Side-chain replacements in a minibinder against a leucine rich repeat variant

The target was a leucine rich repeat variant from Betaproteobacteria, possibly one domain of a larger protein. Its site was a stretch of helices and loops that mixed hydrophobic patches with charged side chains.

Target sequence: MQALVRPIAEHHALYELTRPSSMKAAGRSKVLTCADDFRQLLEERPVDPAKLKGVMASATVWWDVLERHPDAAVWVAANRTIPDEIVRHLASHARIQVRTAVASNPEMSDEVLIALAHDKSDLVRMRVACNAQTSRAVLADLVADPCVVVSKHAQARLQHDINGVMLPASYLDEVSMFDLLH

Starting 64-residue binder: SVEEFLKKMLKLPNKAEFNVKFAEYEEMMKDAPPEEKVRYEELFLKTFAPFLLRVEEKEEAEAQ

The two are predicted to dock like this:
């Protein structure tokens, strides 16, 4: 009579209980149970970007990662499963690299991308212009951007959408993002 | 070549000098085929971001 309780309040606890860190689950998504598990993934050689982007954790674990391993913030921002409260925190982070990683993440909401389209950094706004999830409304705003490279990219992207030509999302690859941040 | 031009642009000390050279880059690409424009745009974005990060971090430090 374990772990199948249906109440919404227990949904989070059930998720945690079914994915213990000591258990190897062939074919299952990796779920972290502690902050050090994420650090261990970052230290693996060779680095596995797909695992880093796909690993899941509770908001509590993500907050612990950011507190205990603040140098991992860029990698947390690149993760595609982080909850909204973590995203909003990272979107206002002091380091340009962290905000750039949020802007480059393909799972970002329109609300987050709207906020980052007003970021003081030309780099962050350029990444918003490159993000595949960026709405046409946000791109239209970026056409008026004071940085000429940002405005021209947004304009070209709007023209590609109208003509049915898709701008490659390869600009958003986190491998490129790691190169850029170094 | 375009690649050598981009490398020189990325070593410029500030955005003002970059903007002058960016106009020259646009002229070089004006009549390029669409597939070449996409290829060079990808290269440009991958190399432009390190330039922006370097210059913007410097600007923030000087404003302090």
């Amino acid at each position: 009579m374990q772990a199948l309780v249906r109440p919404i309040a227990e949904h989070h606890a059930l998720y945690e209980l079914t994915r213990p860190s000591s258990m190897k689950a062939a074919g299952r998504s990796k779920v972290l149970t502690c902050a050090d598990d994420f650090r261990q993934l970052l230290e693996e050689r060779p680095v596995d970007p797909a695992k880093l982007k796909g690993v899941m954790a509770s908001a509590t674990v993500w907050w612990d990662v950011l507190e205990r391993h603040p140098d991992a913030a860029v990698w947390v921002a690149a993760n595609r499963t982080i909850p909204d409260e973590i995203v909003r925190h990272l979107a206002s982070h002091a380091r340009i690299q962290v905000r750039t990683a949020v802007a480059s993440n393909p799972e970002m909401s329109d609300e987050v991308l709207i906020a980052l389209a007003h970021d003081k950094s030309d780099l962050v706004r350029m990444r918003v212009a490159c993000n595949a999830q960026t709405s046409r409304a946000v791109l239209a705003d970026l056409v008026a951007d004071p940085c000429v490279v940002v405005s021209k990219h947004a304009q070209a992207r709007l023209q590609h959408d109208i003509n049915g030509v898709m701008l490659p999302a390869s600009y958003l690859d986190e491998v490129s993002m790691f190169d850029l941040l170094h | 070549s375009v690649e050598e031009f981009l490398k020189k642009m990325l070593k410029l000390p500030n955005k003002a000098e970059f903007n002058v050279k960016f106009a020259e880059y646009e002229e070089m690409m004006k009549d390029a085929p669409p597939e070449e424009k996409v290829r060079y745009e990808e290269l440009f974005l991958k190399t432009f971001a390190p330039f922006l990060l370097r210059v913007e971090e410097k600007e923030e430090a000087e404003a302090q």

All structures and binding changes described here were computed predictions, not experimental observations.

Initially, binder helix 2 paired Lys15 with target Asp122 and Glu26 with target Lys152, while Phe22 lay against target Val148 and Val149. Binder helix 3 contributed the hydrophobic Phe44, Phe48, Leu52 and Leu53, followed by Glu56, Glu57 and Glu60. Each round modified the running best and was compared with it.

With F44Y/E57F in round 1, the binder was expected to bind less tightly. Binder Phe44 had rested on target Val149, and Glu57 had hydrogen-bonded to target Gln97. The variant could not be placed reliably, so the cost could have come from the added hydroxyl, the loss of a polar partner, or both.

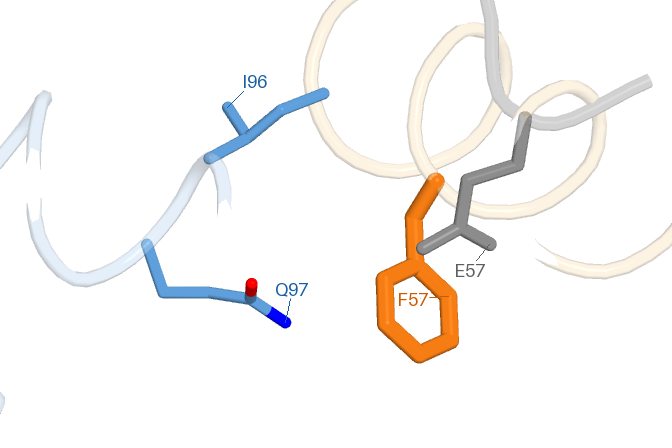
E57F is shown near target Ile96 and Gln97, with the old side chain gray, the new one orange and target residues blue. Each close-up shows one of several predicted models, with close polar atoms joined by dashes; the text goes by what most predictions agree on, which may be fewer bonds.

In round 2, the E26L/E42R change was predicted to be neutral for binding. Binder Leu26 still touched target Lys152 but gave up the salt bridge. Position 42, formerly just grazing target Pro168, now met target Tyr171 and paired with Glu174. One salt bridge may have offset the other, and the start remained the running best.

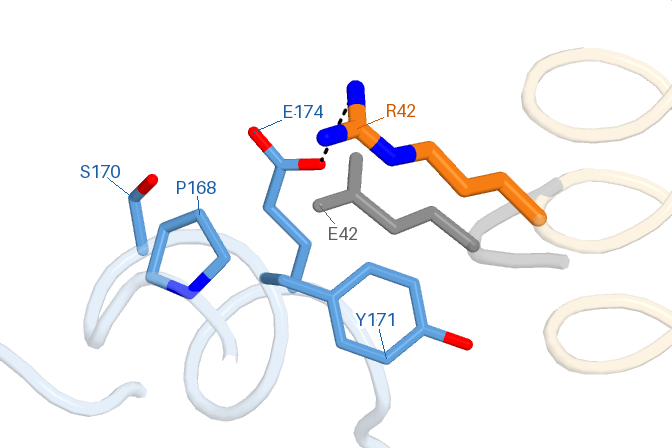
E42R is shown with target Pro168, Ser170, Tyr171 and Glu174.

Round 3 introduced E56N; the modelled binder now bound far less readily. Binder Glu56 had hydrogen-bonded to target Ser121 and the backbone of Asp122, despite the latter's negative charge. Asparagine removed that repulsion but may have been too short to keep the bonds, though no dependable structure emerged to show this.

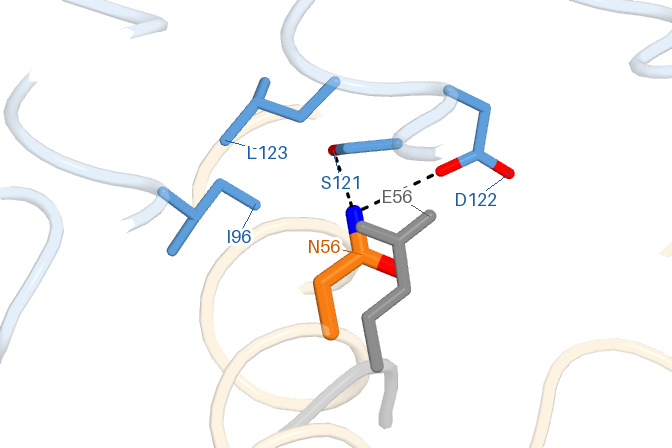
E56N is shown with target Ile96, Ser121, Asp122 and Leu123.

With F44L/L45K in round 4, weaker binding was expected. The binder lost the ring that had covered target Val149 and gained a charge at position 45, where leucine had made no consistent contact. Either could have disturbed this hydrophobic stretch, but the variant's placement was uncertain.

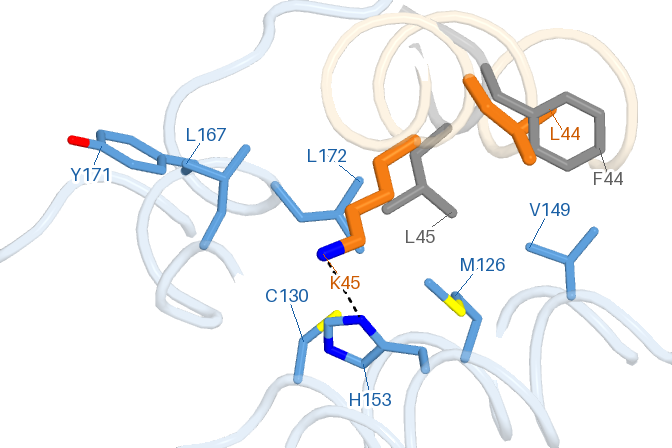
F44L/L45K is shown with target Met126, Cys130, Val149, His153, Leu167, Tyr171 and Leu172.

The L53I change in round 5 hurt predicted binding. Binder Leu53 had nestled against target Ile96, Gln97 and Leu123, whereas isoleucine met Leu123 and Leu180. The binder shifted, and its Glu60 lost a salt bridge to target Lys120. Branching closer to the backbone apparently fitted less well, despite similar hydrophobicity.

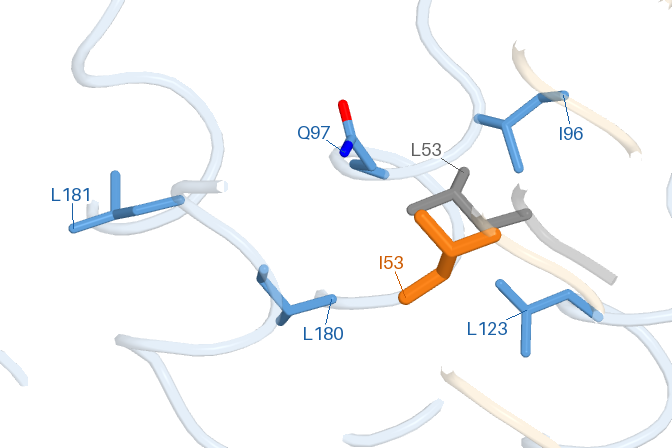
L53I is shown with target Ile96, Gln97, Leu123, Leu180 and Leu181.

Round 6 brought Y40L/E42I; the binder was now predicted to bind more readily. It repositioned, with Ile42 lying against target Pro168, which glutamate had only brushed. Binder position 40 had no lasting contact before or after. A nonpolar partner plausibly suited the proline ring, although neither replacement was tested alone. Both entered the running best.

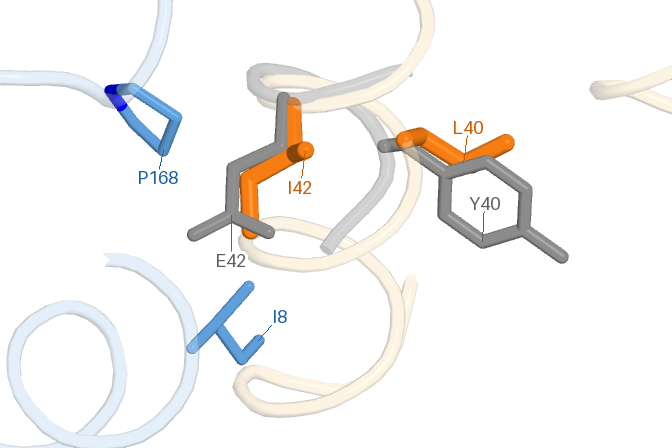
Y40L/E42I is shown with target Ile8 and Pro168, the old binder overlaid on the new pose.

With K15M/E41G in round 7, the binder was expected to bind much less tightly. Methionine could not keep binder Lys15's salt bridge to target Asp122. Binder Glu41 had only skimmed target Leu167, but glycine could have loosened helix 3. No trustworthy bound arrangement was available to check either explanation.

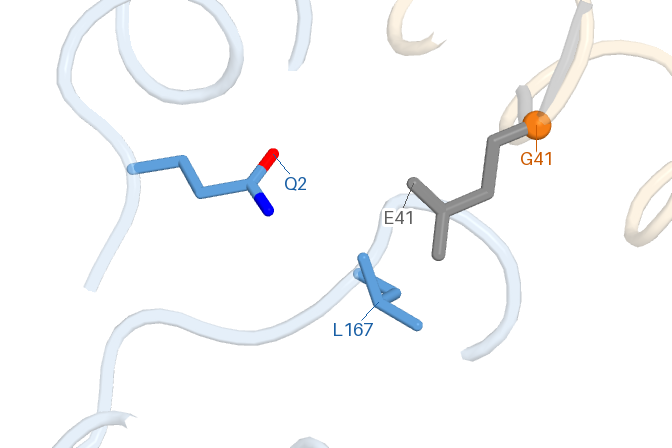
E41G is shown with target Gln2 and Leu167, the variant overlaid on the earlier design's pose.

In round 8, the E56D change badly hurt computed binding and left the binder's placement unresolved. Aspartate kept the charge but, like asparagine, was one carbon shorter than glutamate. Together the two results suggested that position 56 needed enough length to reach target Ser121 and the Asp122 backbone.

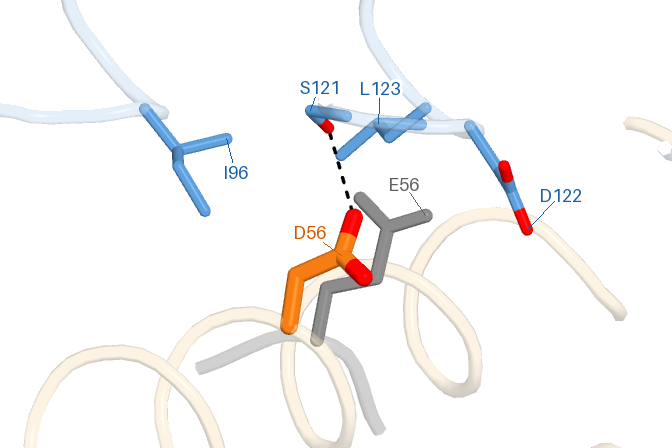
E56D is shown with target Ile96, Ser121, Asp122 and Leu123.

Round 9 tried F22W/E35M; the modelled binder bound far less readily. Binder Trp22 contacted target Val148 and Val149 just as phenylalanine had, and position 35 made no steady contact either way. The binder moved, perhaps to accommodate the larger ring, but the contacts did not explain so large a loss.

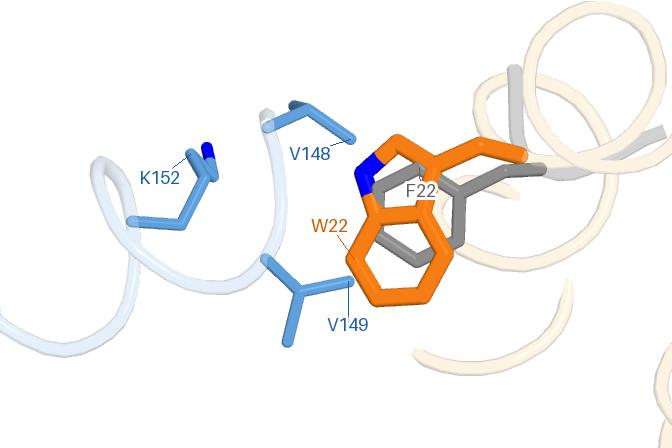
F22W is shown with target Val148, Val149 and Lys152.

With D31K in round 10, tighter binding was expected. Neither side chain at this helix 2 position engaged the target, but the binder settled differently. Its Lys37 reached target Val165, its Val38 met Pro168, and its Glu41 paired with Lys152, while its Leu53 and Glu56 lost packing against Ile96 and Asp122, respectively. The charge reversal presumably acted indirectly, and it was carried forward.

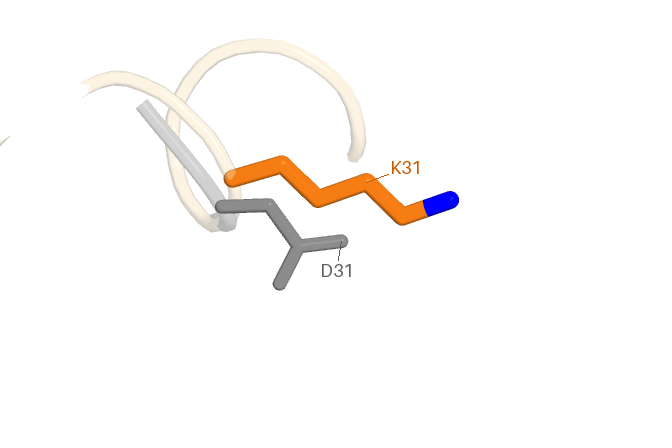
D31K is shown with the old binder overlaid on the new pose and no target residue near enough to draw.

The P50A/E60Q change in round 11 helped predicted binding. Binder Glu60 had by then been paired with target Arg99; glutamine instead hydrogen-bonded to the backbone of target Ala94 and stayed against Ile96. Binder Ala50 hardly reached target Leu180, but removing a proline could have steadied helix 3. The credit could not be divided, and both joined the running best.

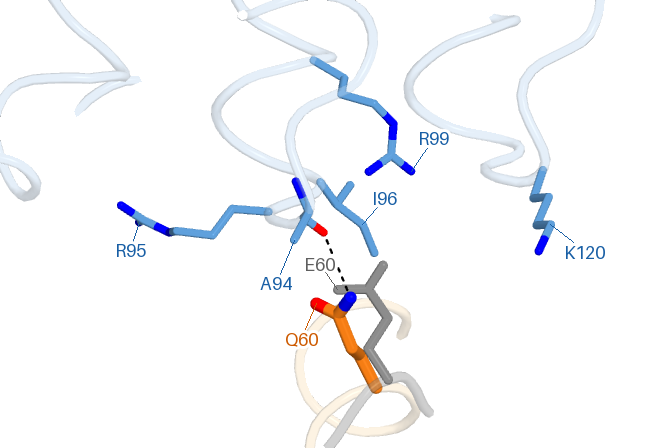
E60Q is shown with target Ala94, Arg95, Ile96, Arg99 and Lys120.

Round 12 introduced E26I/E57Q; the binder was predicted to bind about as before. Binder Ile26 traded the salt bridge with target Lys152 for packing, while Gln57 turned a faint contact with target Gln97 into a hydrogen bond. The effects may have been small or offsetting, and neither replacement was kept.

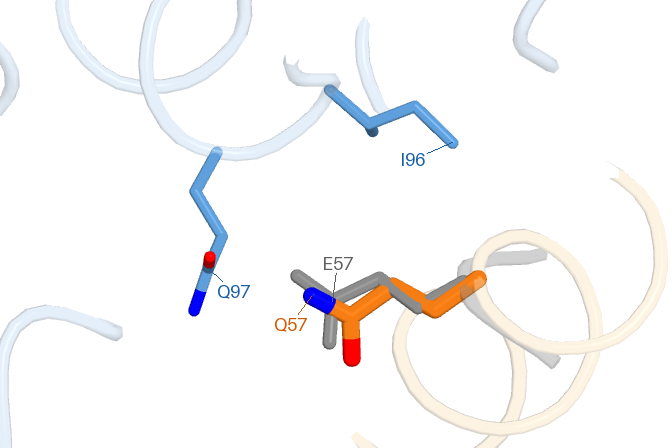
E57Q is shown with target Ile96 and Gln97.

With Q60F in round 13, the binder was expected to bind about as tightly. The ring lay against target Ala94 and Arg95 in place of glutamine's backbone hydrogen bond and Ile96 contact. Binder Glu57 gained a salt bridge to target Arg95, while binder Ala49 left target Leu180. This looked like an even exchange, and Gln60 stayed.

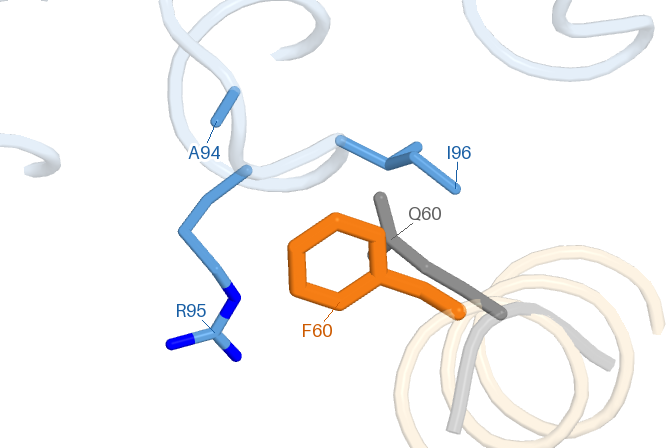
Q60F is shown with target Ala94, Arg95 and Ile96.

In round 14, the K46D/F48S change hurt computed binding. Binder Lys46 had paired with target Glu174 and leaned on Phe178, whereas aspartate made only glancing contacts. Binder Phe48 had covered target Met126, Cys147 and Val149; serine kept Val149 and hydrogen-bonded to His153 as the binder shifted. That bond probably could not repay the lost charge pairing and hydrophobic burial.

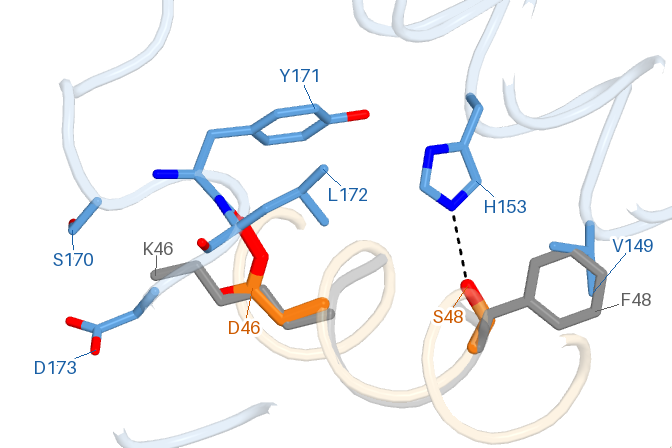
K46D/F48S is shown with target Val149, His153, Ser170, Tyr171, Leu172 and Asp173, the old binder overlaid on the new pose.

Round 15 tested K15E; the modelled binder now bound far less readily. Its salt bridge with target Asp122 became a close approach between two negative charges. This lone replacement pointed to the importance of that pairing, consistent with round 7.

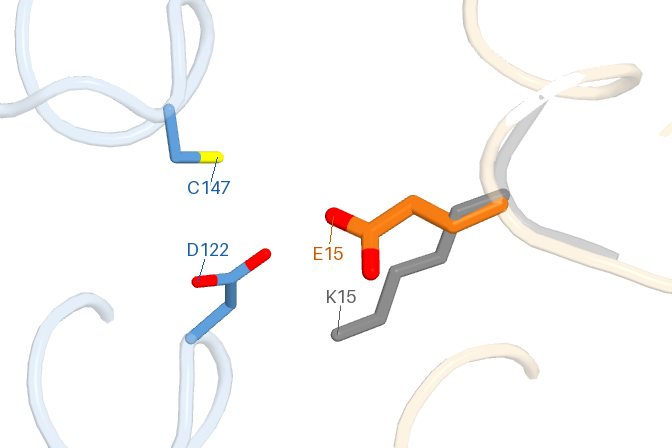
K15E is shown with target Asp122 and Cys147.

With E26Q/L52D in round 16, weaker binding was expected. Binder Gln26 retained only a light touch on target Lys152. Binder Leu52 had lain against target Asp122 and Leu123; aspartate hydrogen-bonded to the Leu123 backbone but put another negative charge beside Asp122. Since position 26 had seemed tolerant earlier, Asp52 was the likelier cause, though it was not isolated.

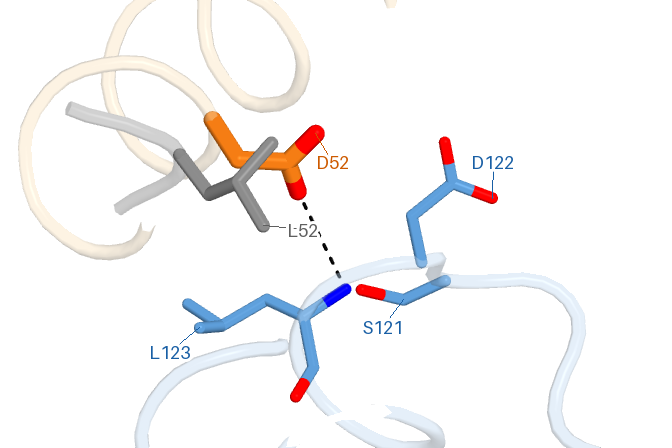
L52D is shown with target Ser121, Asp122 and Leu123.

The M29Y/E41Y change in round 17 was neutral for predicted binding. Binder Tyr41 gave up glutamate's bonds to target Lys152 and Asn163, hydrogen-bonded to His153, and rested against Ile162 and Leu167. Binder position 29 lost its marginal contact with target Asn163, and the binder shifted. New contacts apparently balanced old ones, and the pair was not retained.

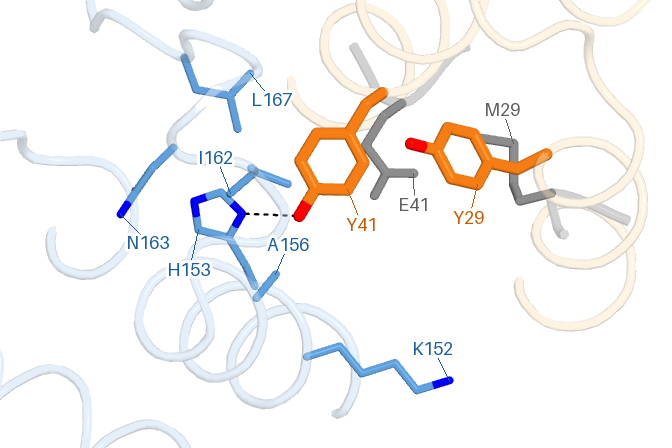
M29Y/E41Y is shown with target Lys152, His153, Ala156, Ile162, Asn163 and Leu167.

The best design overall was the round 11 variant, carrying D31K/Y40L/E42I/P50A/E60Q. It was predicted to bind far better than the start, with a confidently modelled interface.

Its sequence: SVEEFLKKMLKLPNKAEFNVKFAEYEEMMKKAPPEEKVRLEILFLKTFAAFLLRVEEKEQAEAQ

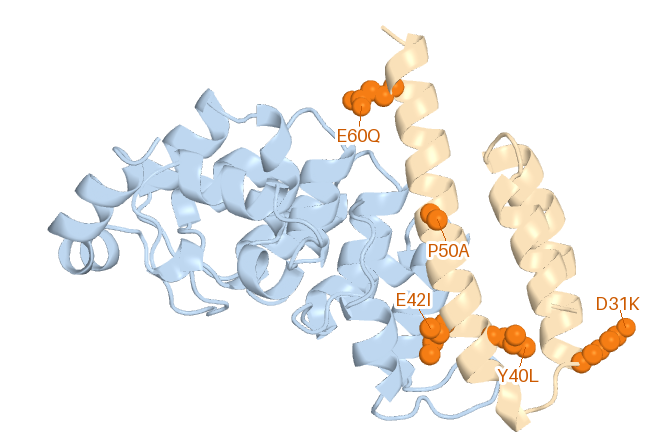
The whole final complex is shown with the target pale blue, the binder pale orange and side chains that differ from the start as orange spheres.

The predictions favored a hydrophobic binder face, with Phe22, Phe44 and Phe48 around target Val149, Leu45 against target Met126, His153 and Val175, and Leu52 and Leu53 against target Leu123. Around it they favored positive charges at binder positions 15 and 46, facing target Asp122 and Glu174, and the full reach of binder Glu56 toward target Ser121. They also preferred Lys31 in the binder, along with the pairs Leu40/Ile42 and Ala50/Gln60; Ile42 ended up against target Tyr171 and Glu174. Binder positions 26, 41 and 60 appeared to accept other side chains that made compensating contacts.

The clearest things to avoid in the binder, by these predictions, were an acid at 15, a shorter side chain at 56 and isoleucine at 53. Paired replacements also cautioned, less directly, against acids at 46 or 52, lysine at 45, glycine at 41 and changes to the three central phenylalanines.